Engineer: A tryptophan sits in a helix beside a site otherwise made of strands and loops. It belongs to our target, a gamma-butyrobetaine hydroxylase-like N-terminal domain-containing protein from Pseudomonadota.

The target sequence is: MTEDLWPTEIRLSADRRSLNVAFEDGARYALPAEYLRVSSPSAEVQGHSPLERKVIGGKRSVAILAVEPVGNYAVKLGFDDMHDTGIYGWGYLHTLGREYESRWQTYLSELAERGLDRDTARQAPVKGGGSGGGCGSGSCGCH

The starting 88-residue minibinder is: MIFVRRYKAKGKRRQVFLFIIRDDEIFRFRDYDSPGAALNPKDGELRIVLIYAESDEEALRKFKEKFPDNKEYGEEAEELLKELEERR

Predicted complex (target, then binder):
């Protein structure tokens, strides 16, 4: 006997910083946009193996601009930093909600270990470096 | 404003009906190229209510049960389901 974790409501807050998901089992989660962004299931974040997962700083102010249903099993989220490749299945959203506190604390520790923080993806003190070679999770196209 | 979107072909099989509710009416005329996401995020909240049903009639009934005190929602949902069927 298998029970599916089906949402009954998905709500994007007016400030675009929280995705609220209600499930048939009565669970309700308010998922911050930053948390969803740094936990994106996209290969750009997760890599090709668990050991290749990227720890991305500088996303404190990220917002969700689009919520696009994918079939009957997921939503694709588009963020205002141009990341739009993460497809969040219902089970993953439920897991992210249930495990929020532990996952968030792990993320903060991982940022600290790498000299990153939520406001800056790269160390600011590099002289003469200009754009520093990237934004977000590392190198991205220079502007 | 209510925005209805169906996924999967209709018929006797269970489908998911997404009722997209927005407080801002700005997007009611520009939804052809954009899926159920809020096409402009600057106003109001976006709410997607997921109803699992085998027919438009069952979906409408379940939607009305979720909003029993909002007769306007039920009437808008019924009209939008009719318009969607006529278009396809």
């Amino acid at each position: 006997m298998t029970e599916d974790l089906w949402p009954t409501e998905i709500r994007l807050s007016a400030d675009r910083r929280s995705l609220n998901v209600a499930f048939e089992d009565g669970a309700r989660y308010a998922l911050p946009a930053e948390y969803l962004r740094v936990s994106s299931p996209s290969a750009e974040v997760q890599g090709h193996s668990p050991l290749e997962r990227k720890v991305i700083g500088g996303k404190r102010s990220v917002a969700i601009l689009a919520v696009e249903p994918v079939g009957n099993y997921a939503v694709k989220l588009g963020f205002d930093d141009m990341h739009d490749t993460g497809i969040y299945g219902w089970g993953y959203l439920h897991t992210l909600g249930r495990e929020y506190e532990s996952r968030w604390q792990t993320y903060l520790s991982e940022l600290a270990e790498r000299g990153l923080d939520r406001d800056t993806a790269r160390q600011a003190p590099v002289k003469g470096g200009g754009s520093g070679g990237g934004c977000g999770s590392g190198s991205c196209g220079c502007h | 404003m209510i925005f209805v979107r169906r996924y999967k072909a209709k018929g006797k099989r269970r489908q998911v009906f997404l009722f997209i509710i927005r407080d801002d009416e700005i997007f009611r005329f520009r939804d052809y190229d954009s899926p159920g996401a809020a096409l402009n995020p600057k106003d109001g909240e976006l709410r997607i209510v997921l109803i699992y049903a085998e027919s438009d009639e069952e979906a409408l009934r379940k939607f009305k049960e979720k909003f029993p005190d909002n007769k306007e929602y039920g009437e808008e949902a019924e009209e939008l389901l009719k318009e969607l069927e006529e278009r396809r």

How do they meet?

Analyst: Binder strand 4 pairs with the target backbone at Thr8, Ile10 and Leu12, while the preceding loop hydrogen-bonds to target Arg16. All structures here are computed, and each change's effect is inferred from a predicted interface, not measured.

Engineer: What do Lys42Phe in that loop and Arg47Glu and Leu50Pro in strand 4 do?

Analyst: They are predicted to weaken binding sharply, leaving no reliable pose. Glu47 would repel target Glu9, formerly a salt-bridge partner, and proline lacks the backbone NH for pairing with target Thr8. Either could contribute.

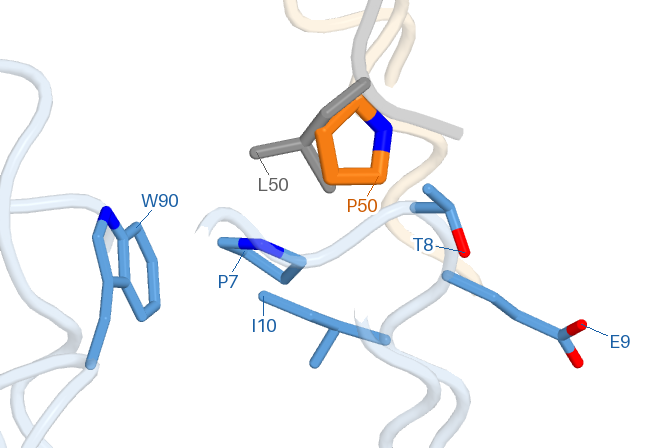
Leu50Pro near target Thr8 and Ile10, with the old side chain gray, the new orange and target residues blue. Throughout, dashed lines are the polar contacts of just the one model drawn; the text follows the consensus of the predictions, so the two can differ.

Engineer: And the loop changes Pro35Arg, Pro41Asp and Glu45Trp?

Analyst: Predicted binding weakens. The pose shifts, and all three positions lose their hold on the target, including the salt bridge from Glu45 to target Arg11, which tryptophan cannot form.

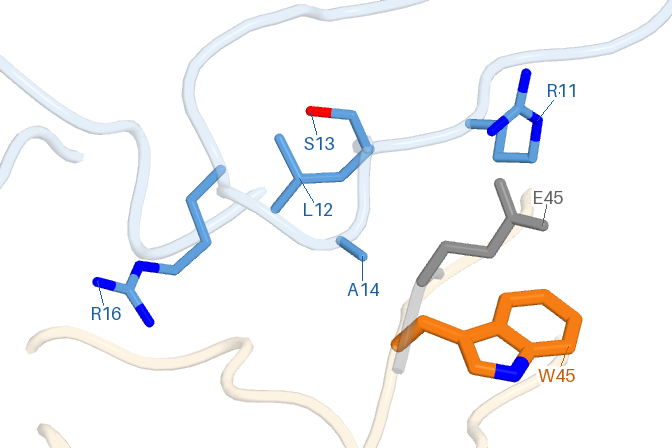
Glu45Trp beside target Arg11, Ser13 and Ala14.

Engineer: How about Ala38Tyr in strand 3 with Ile48Tyr in strand 4?

Analyst: Expect much weaker binding. Ile48 pairs with target Ile10 and Ala38 grazes target Leu65, but the variant has no dependable placement. The rings may be too bulky for close strand pairing.

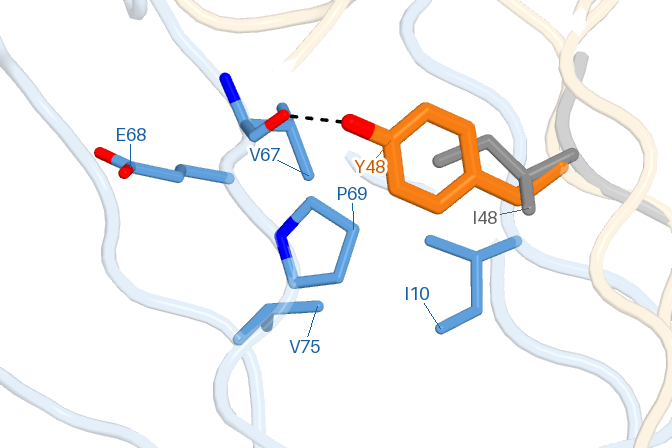
Ile48Tyr near target Ile10, Val67 and Pro69.

Engineer: What about Gly36Arg and Ala37Ile, entering strand 3?

Analyst: The pair is predicted to strengthen binding and becomes the baseline. Arg36 gains packing on target Ala66, and position 37 goes from a glancing contact to backbone pairing with target Val67, perhaps because isoleucine favors strands. Binder Asn40 replaces Pro41 in hydrogen-bonding to target Arg16.

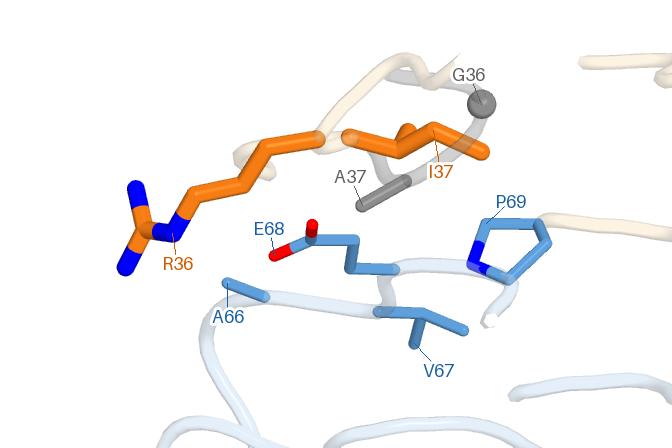
Gly36Arg and Ala37Ile along target Ala66 to Pro69.

Engineer: From there, Arg14Lys in strand 2 with Arg36Tyr?

Analyst: Modelled binding weakens. Tyr36 packs on target Ala66 and Glu68 but has no positive charge to complement that acid, and Lys14 loses arginine's salt bridge to target Glu24. Their effects cannot be separated.

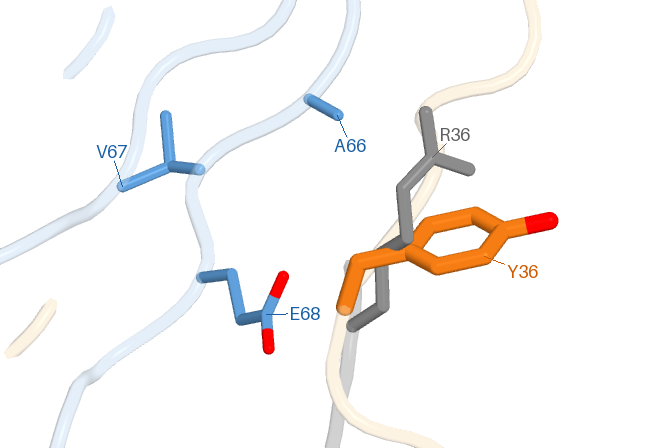
Arg36Tyr near target Ala66 and Glu68.

Engineer: Ile37Leu with the loop change Asn40Gly?

Analyst: Predicted binding is essentially unchanged, so the baseline stays. Their hydrogen bonds to target Val67 and Arg16 use the binder backbone and survive, although binder Leu39 stops packing on target Leu65.

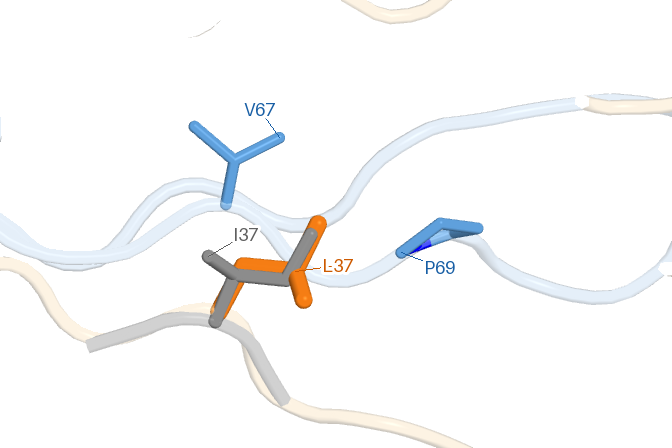
Ile37Leu beside target Val67 and Pro69.

Engineer: What happens with Arg36Ala and Glu45Leu?

Analyst: They are predicted to weaken binding greatly, with no credible pose. Alanine shortens the side chain resting on target Ala66, and leucine cannot keep the salt bridge to target Arg11.

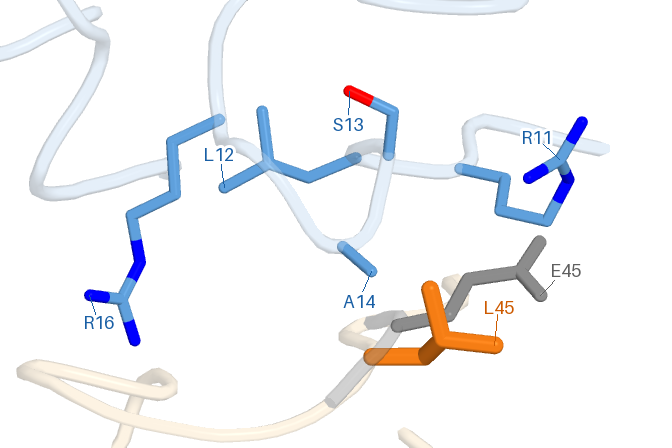
Glu45Leu near target Arg11 and Arg16.

Engineer: And Leu39Ile in strand 3 with Val49Ala in strand 4?

Analyst: The prediction is weaker binding. Ile39 retains leucine's contacts with target Leu12, Arg16 and Leu65, and position 49 still just brushes the target, so the contacts leave this unexplained.

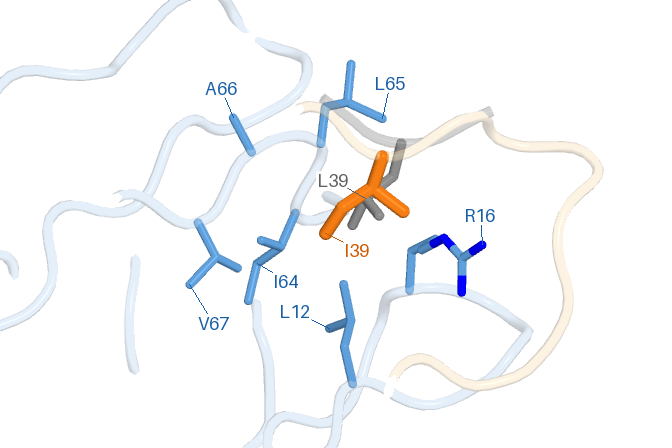
Leu39Ile among target Leu12, Arg16 and Leu65.

Engineer: How do Pro41Val, Arg47Asn and Leu50Ala fare?

Analyst: Computed binding is far weaker, and the pose becomes uncertain. Pro41 has no stable contact to lose, but Asn47 cannot salt-bridge to target Glu9, and Ala50 probably covers less of target Pro7 through Ile10.

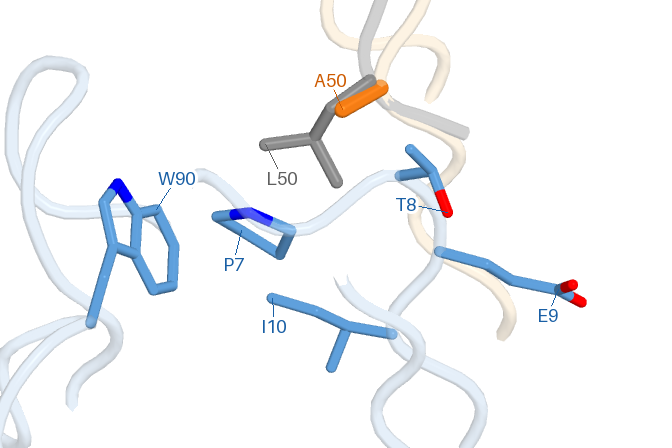
Leu50Ala beside target Pro7 through Ile10.

Engineer: What of Ala38Asn with Leu50Phe?

Analyst: This variant is predicted to strengthen binding, and both changes carry forward. Phe50 keeps the pairing with target Thr8 and reaches Trp90, the target's helical tryptophan. Asn38, like alanine, only skims the surface, so aromatic packing is the likelier explanation, though it is not isolated.

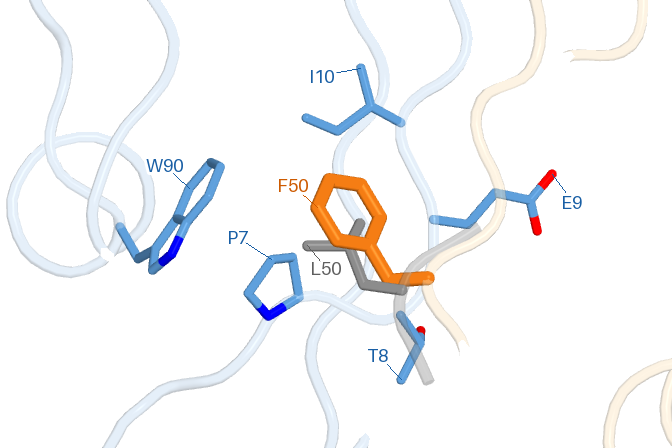
Leu50Phe near target Pro7, Ile10 and Trp90.

Engineer: Ala9Lys in strand 1 and Arg22Leu in strand 2?

Analyst: Binding is predicted to strengthen, making this the baseline. Lys9 reaches target Asp4, which alanine does not, and their opposite charges may help. Position 22 stays off the interface, and the gain comes despite binder Arg14 losing its salt bridge to target Glu24.

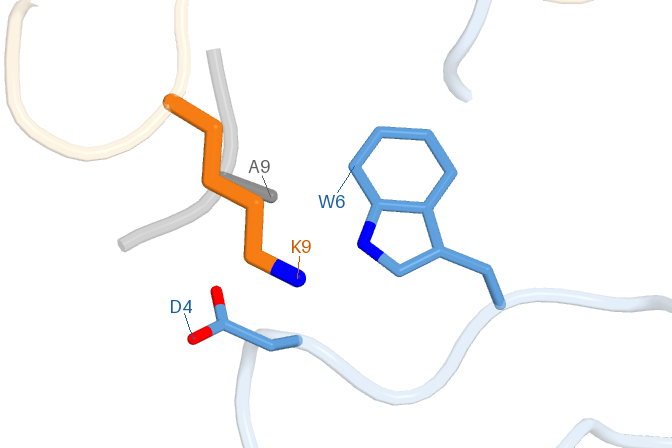
Ala9Lys near target Asp4 and Trp6.

Engineer: What about the loop change Gly44His with Arg47Lys?

Analyst: Predicted binding weakens substantially. Lys47 keeps the charge but loses the salt bridge to target Glu9. Binder positions 43 and 44 both lose backbone hydrogen bonds to target Arg16, so the loop may need glycine's flexibility.

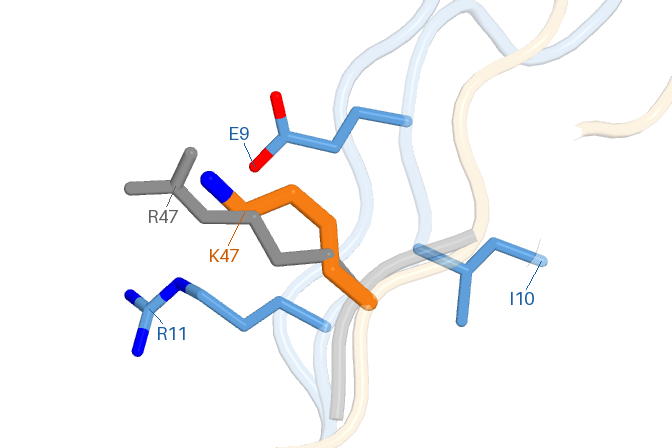
Arg47Lys beside target Glu9 and Arg11.

Engineer: Ile37Ala and Leu39Phe, both in strand 3?

Analyst: They are expected to weaken binding severely. Both positions leave the target, giving up backbone pairing with its Val67 and Leu65. Alanine may support the strand poorly, or phenylalanine may not fit leucine's place against target Leu12.

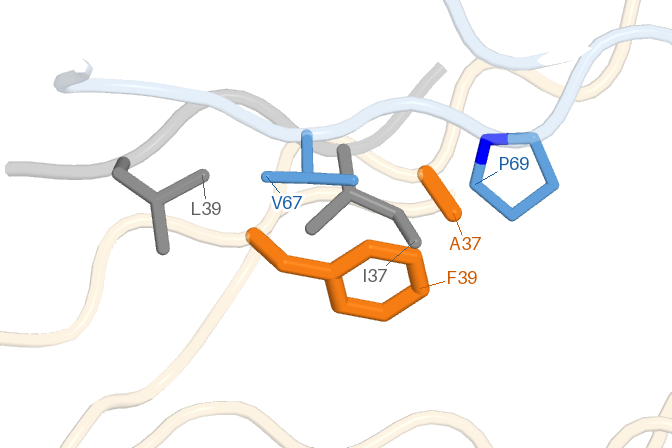
Ile37Ala and Leu39Phe near target Val67 and Pro69, with the old binder overlaid on the new pose.

Engineer: And Arg36Pro with Asp43Glu, both in loops?

Analyst: Much weaker binding is predicted. Pro36 loses arginine's packing on target Ala66 and Glu68, and strand 3 unpairs from target Val67 and Leu65, possibly because proline distorts its entrance. Glu43 also loses the backbone hydrogen bond to target Arg16.

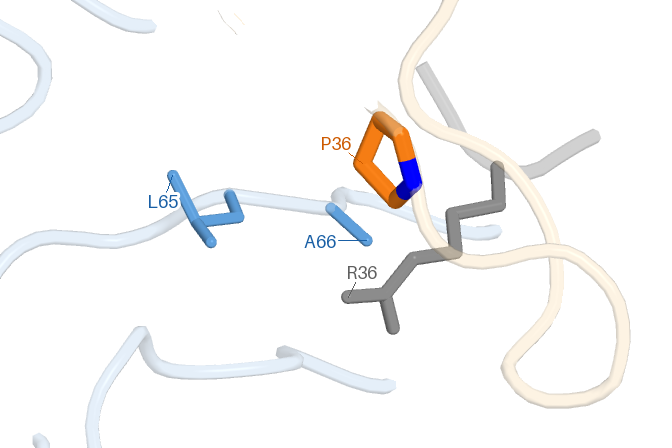
Arg36Pro near target Leu65 and Ala66, with the old binder overlaid on the new pose.

Engineer: How about Leu39Tyr, Phe50Tyr and Tyr52Asn on strands 3 and 4?

Analyst: Together they weaken modelled binding considerably. Tyr50 keeps most of phenylalanine's contacts, but Tyr39 loses the pairing with target Leu65. Asn52 trades packing on target Trp6 and a hydrogen bond to the Pro7 backbone for one to Glu24. Those losses seem the likelier causes.

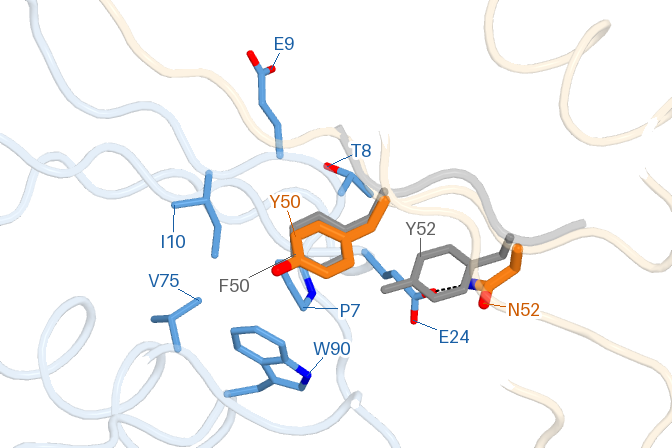
Phe50Tyr and Tyr52Asn near target Pro7, Glu24 and Trp90.

Engineer: What do Arg36Lys and strand 4's Leu46Thr do?

Analyst: They are predicted to weaken binding heavily. Lys36 no longer touches target Glu68. The smaller, polar Thr46 stays paired with target Leu12 but loses packing on Val67, whose pairing with binder Ile37 also disappears. Leucine may help hold both strands in place.

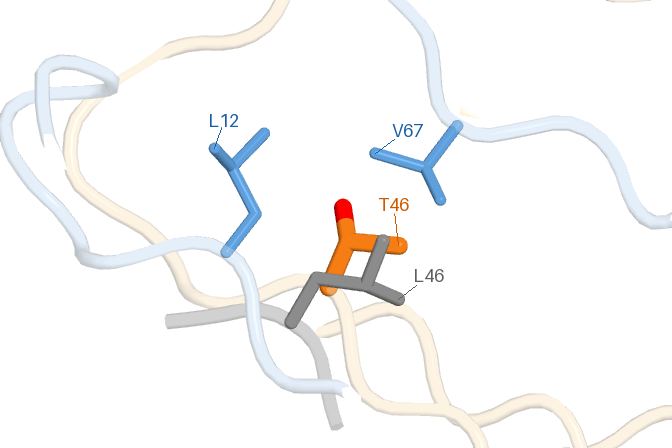
Leu46Thr beside target Leu12 and Val67.

Engineer: Tyr7Leu in strand 1, with Asn38Ser and Asp43Pro?

Analyst: Expected binding weakens. Leu7 loses the ring's packing on target Trp6 and Asn72, while Ser38 remains peripheral. Pro43 and nearby Asn40 lack the baseline's backbone hydrogen bonds to target Arg16, suggesting a reshaped loop.

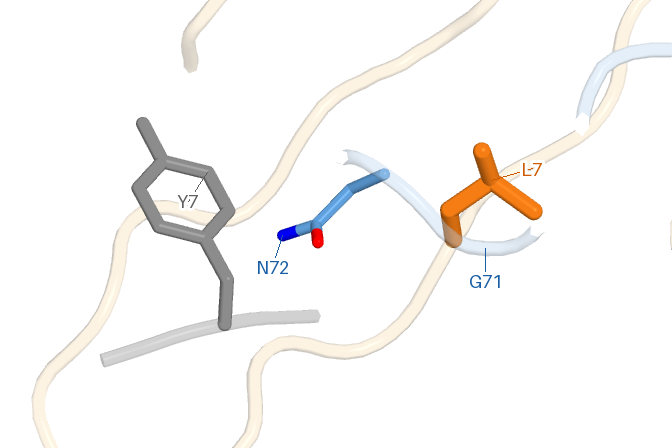
Tyr7Leu near target Gly71 and Asn72, with the old binder overlaid on the new pose.

Engineer: And Met1Ser at the terminus, with Arg14Tyr and Ile20Phe in strand 2?

Analyst: These are predicted to strengthen binding and join the baseline. Phe20 reaches target Pro69, a good surface for a ring and one that isoleucine misses. Target Glu68 gains a hydrogen bond from binder Ser34 and a salt bridge from Arg36. Positions 1 and 14 make no lasting contact but could act indirectly.

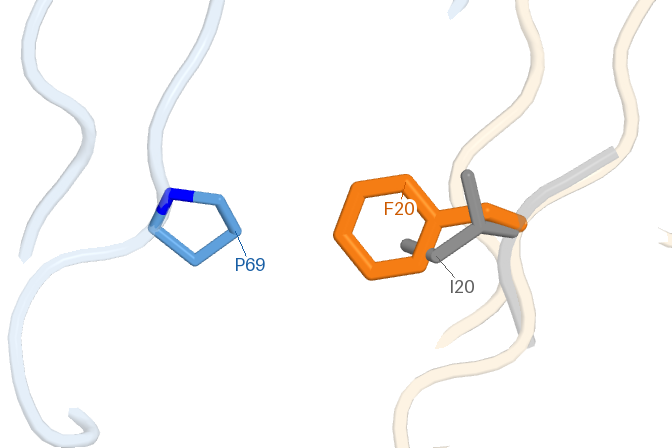
Ile20Phe beside target Pro69.

Engineer: What about Val4Leu in strand 1 and the loop change Phe29Arg?

Analyst: The variant is predicted to weaken binding. Neither position holds the target before or after, yet binder Arg5 and Lys9 lose contact with target Asn72 and Asp4, respectively. Strand 1 may be indirectly disturbed.

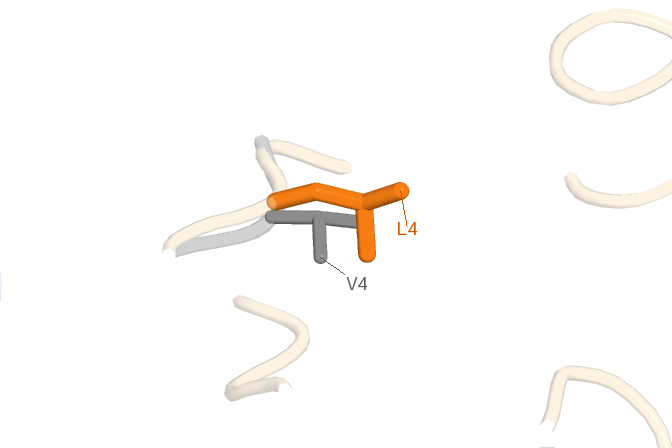
Val4Leu, with no target residue close enough to draw.

Engineer: Which design comes out best?

Analyst: The one combining Met1Ser, Ala9Lys, Arg14Tyr, Ile20Phe, Arg22Leu, Gly36Arg, Ala37Ile, Ala38Asn and Leu50Phe. Its interface is confidently modelled, and its predicted binding is far stronger than the starting design's.

Its sequence is: SIFVRRYKKKGKRYQVFLFFILDDEIFRFRDYDSPRINLNPKDGELRIVFIYAESDEEALRKFKEKFPDNKEYGEEAEELLKELEERR

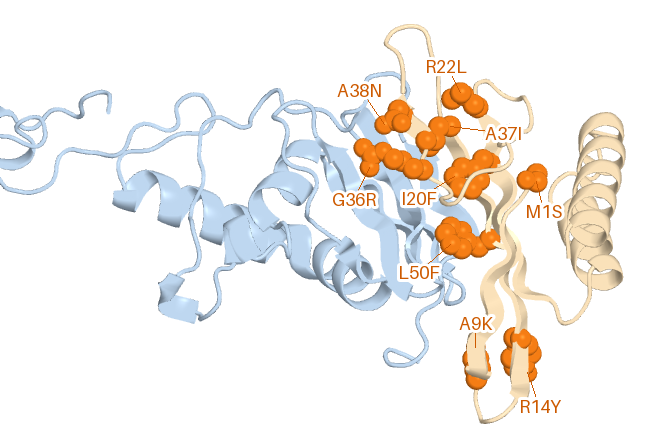
The final complex, with the target pale blue, the binder pale orange and side chains differing from the start as orange spheres.

Engineer: So what does this target want from a binder?

Analyst: The predictions favor backbone pairing on two edges: binder positions 46, 48 and 50 with target Leu12, Ile10 and Thr8, and binder 37 and 39 with target Val67 and Leu65. Aliphatic side chains suit this core, with isoleucine or leucine at 37, leucine at 39 and 46, and isoleucine at 48.

Rings are favored around it: Phe50 against target Trp90, Phe20 against target Pro69, and Tyr7 and Tyr52 against target Trp6. Binder Arg36, Glu45, Arg47 and Lys9 complement target Glu68, Arg11, Glu9 and Asp4, respectively, while the loop carrying Asn40, Asp43 and Gly44 offers its backbone to target Arg16.

The predictions argue against proline in or just before the paired strands, rings at 39 or 48, removing those charges, and assuming lysine can replace arginine. Because the changes come in groups, each single-position preference remains an inference.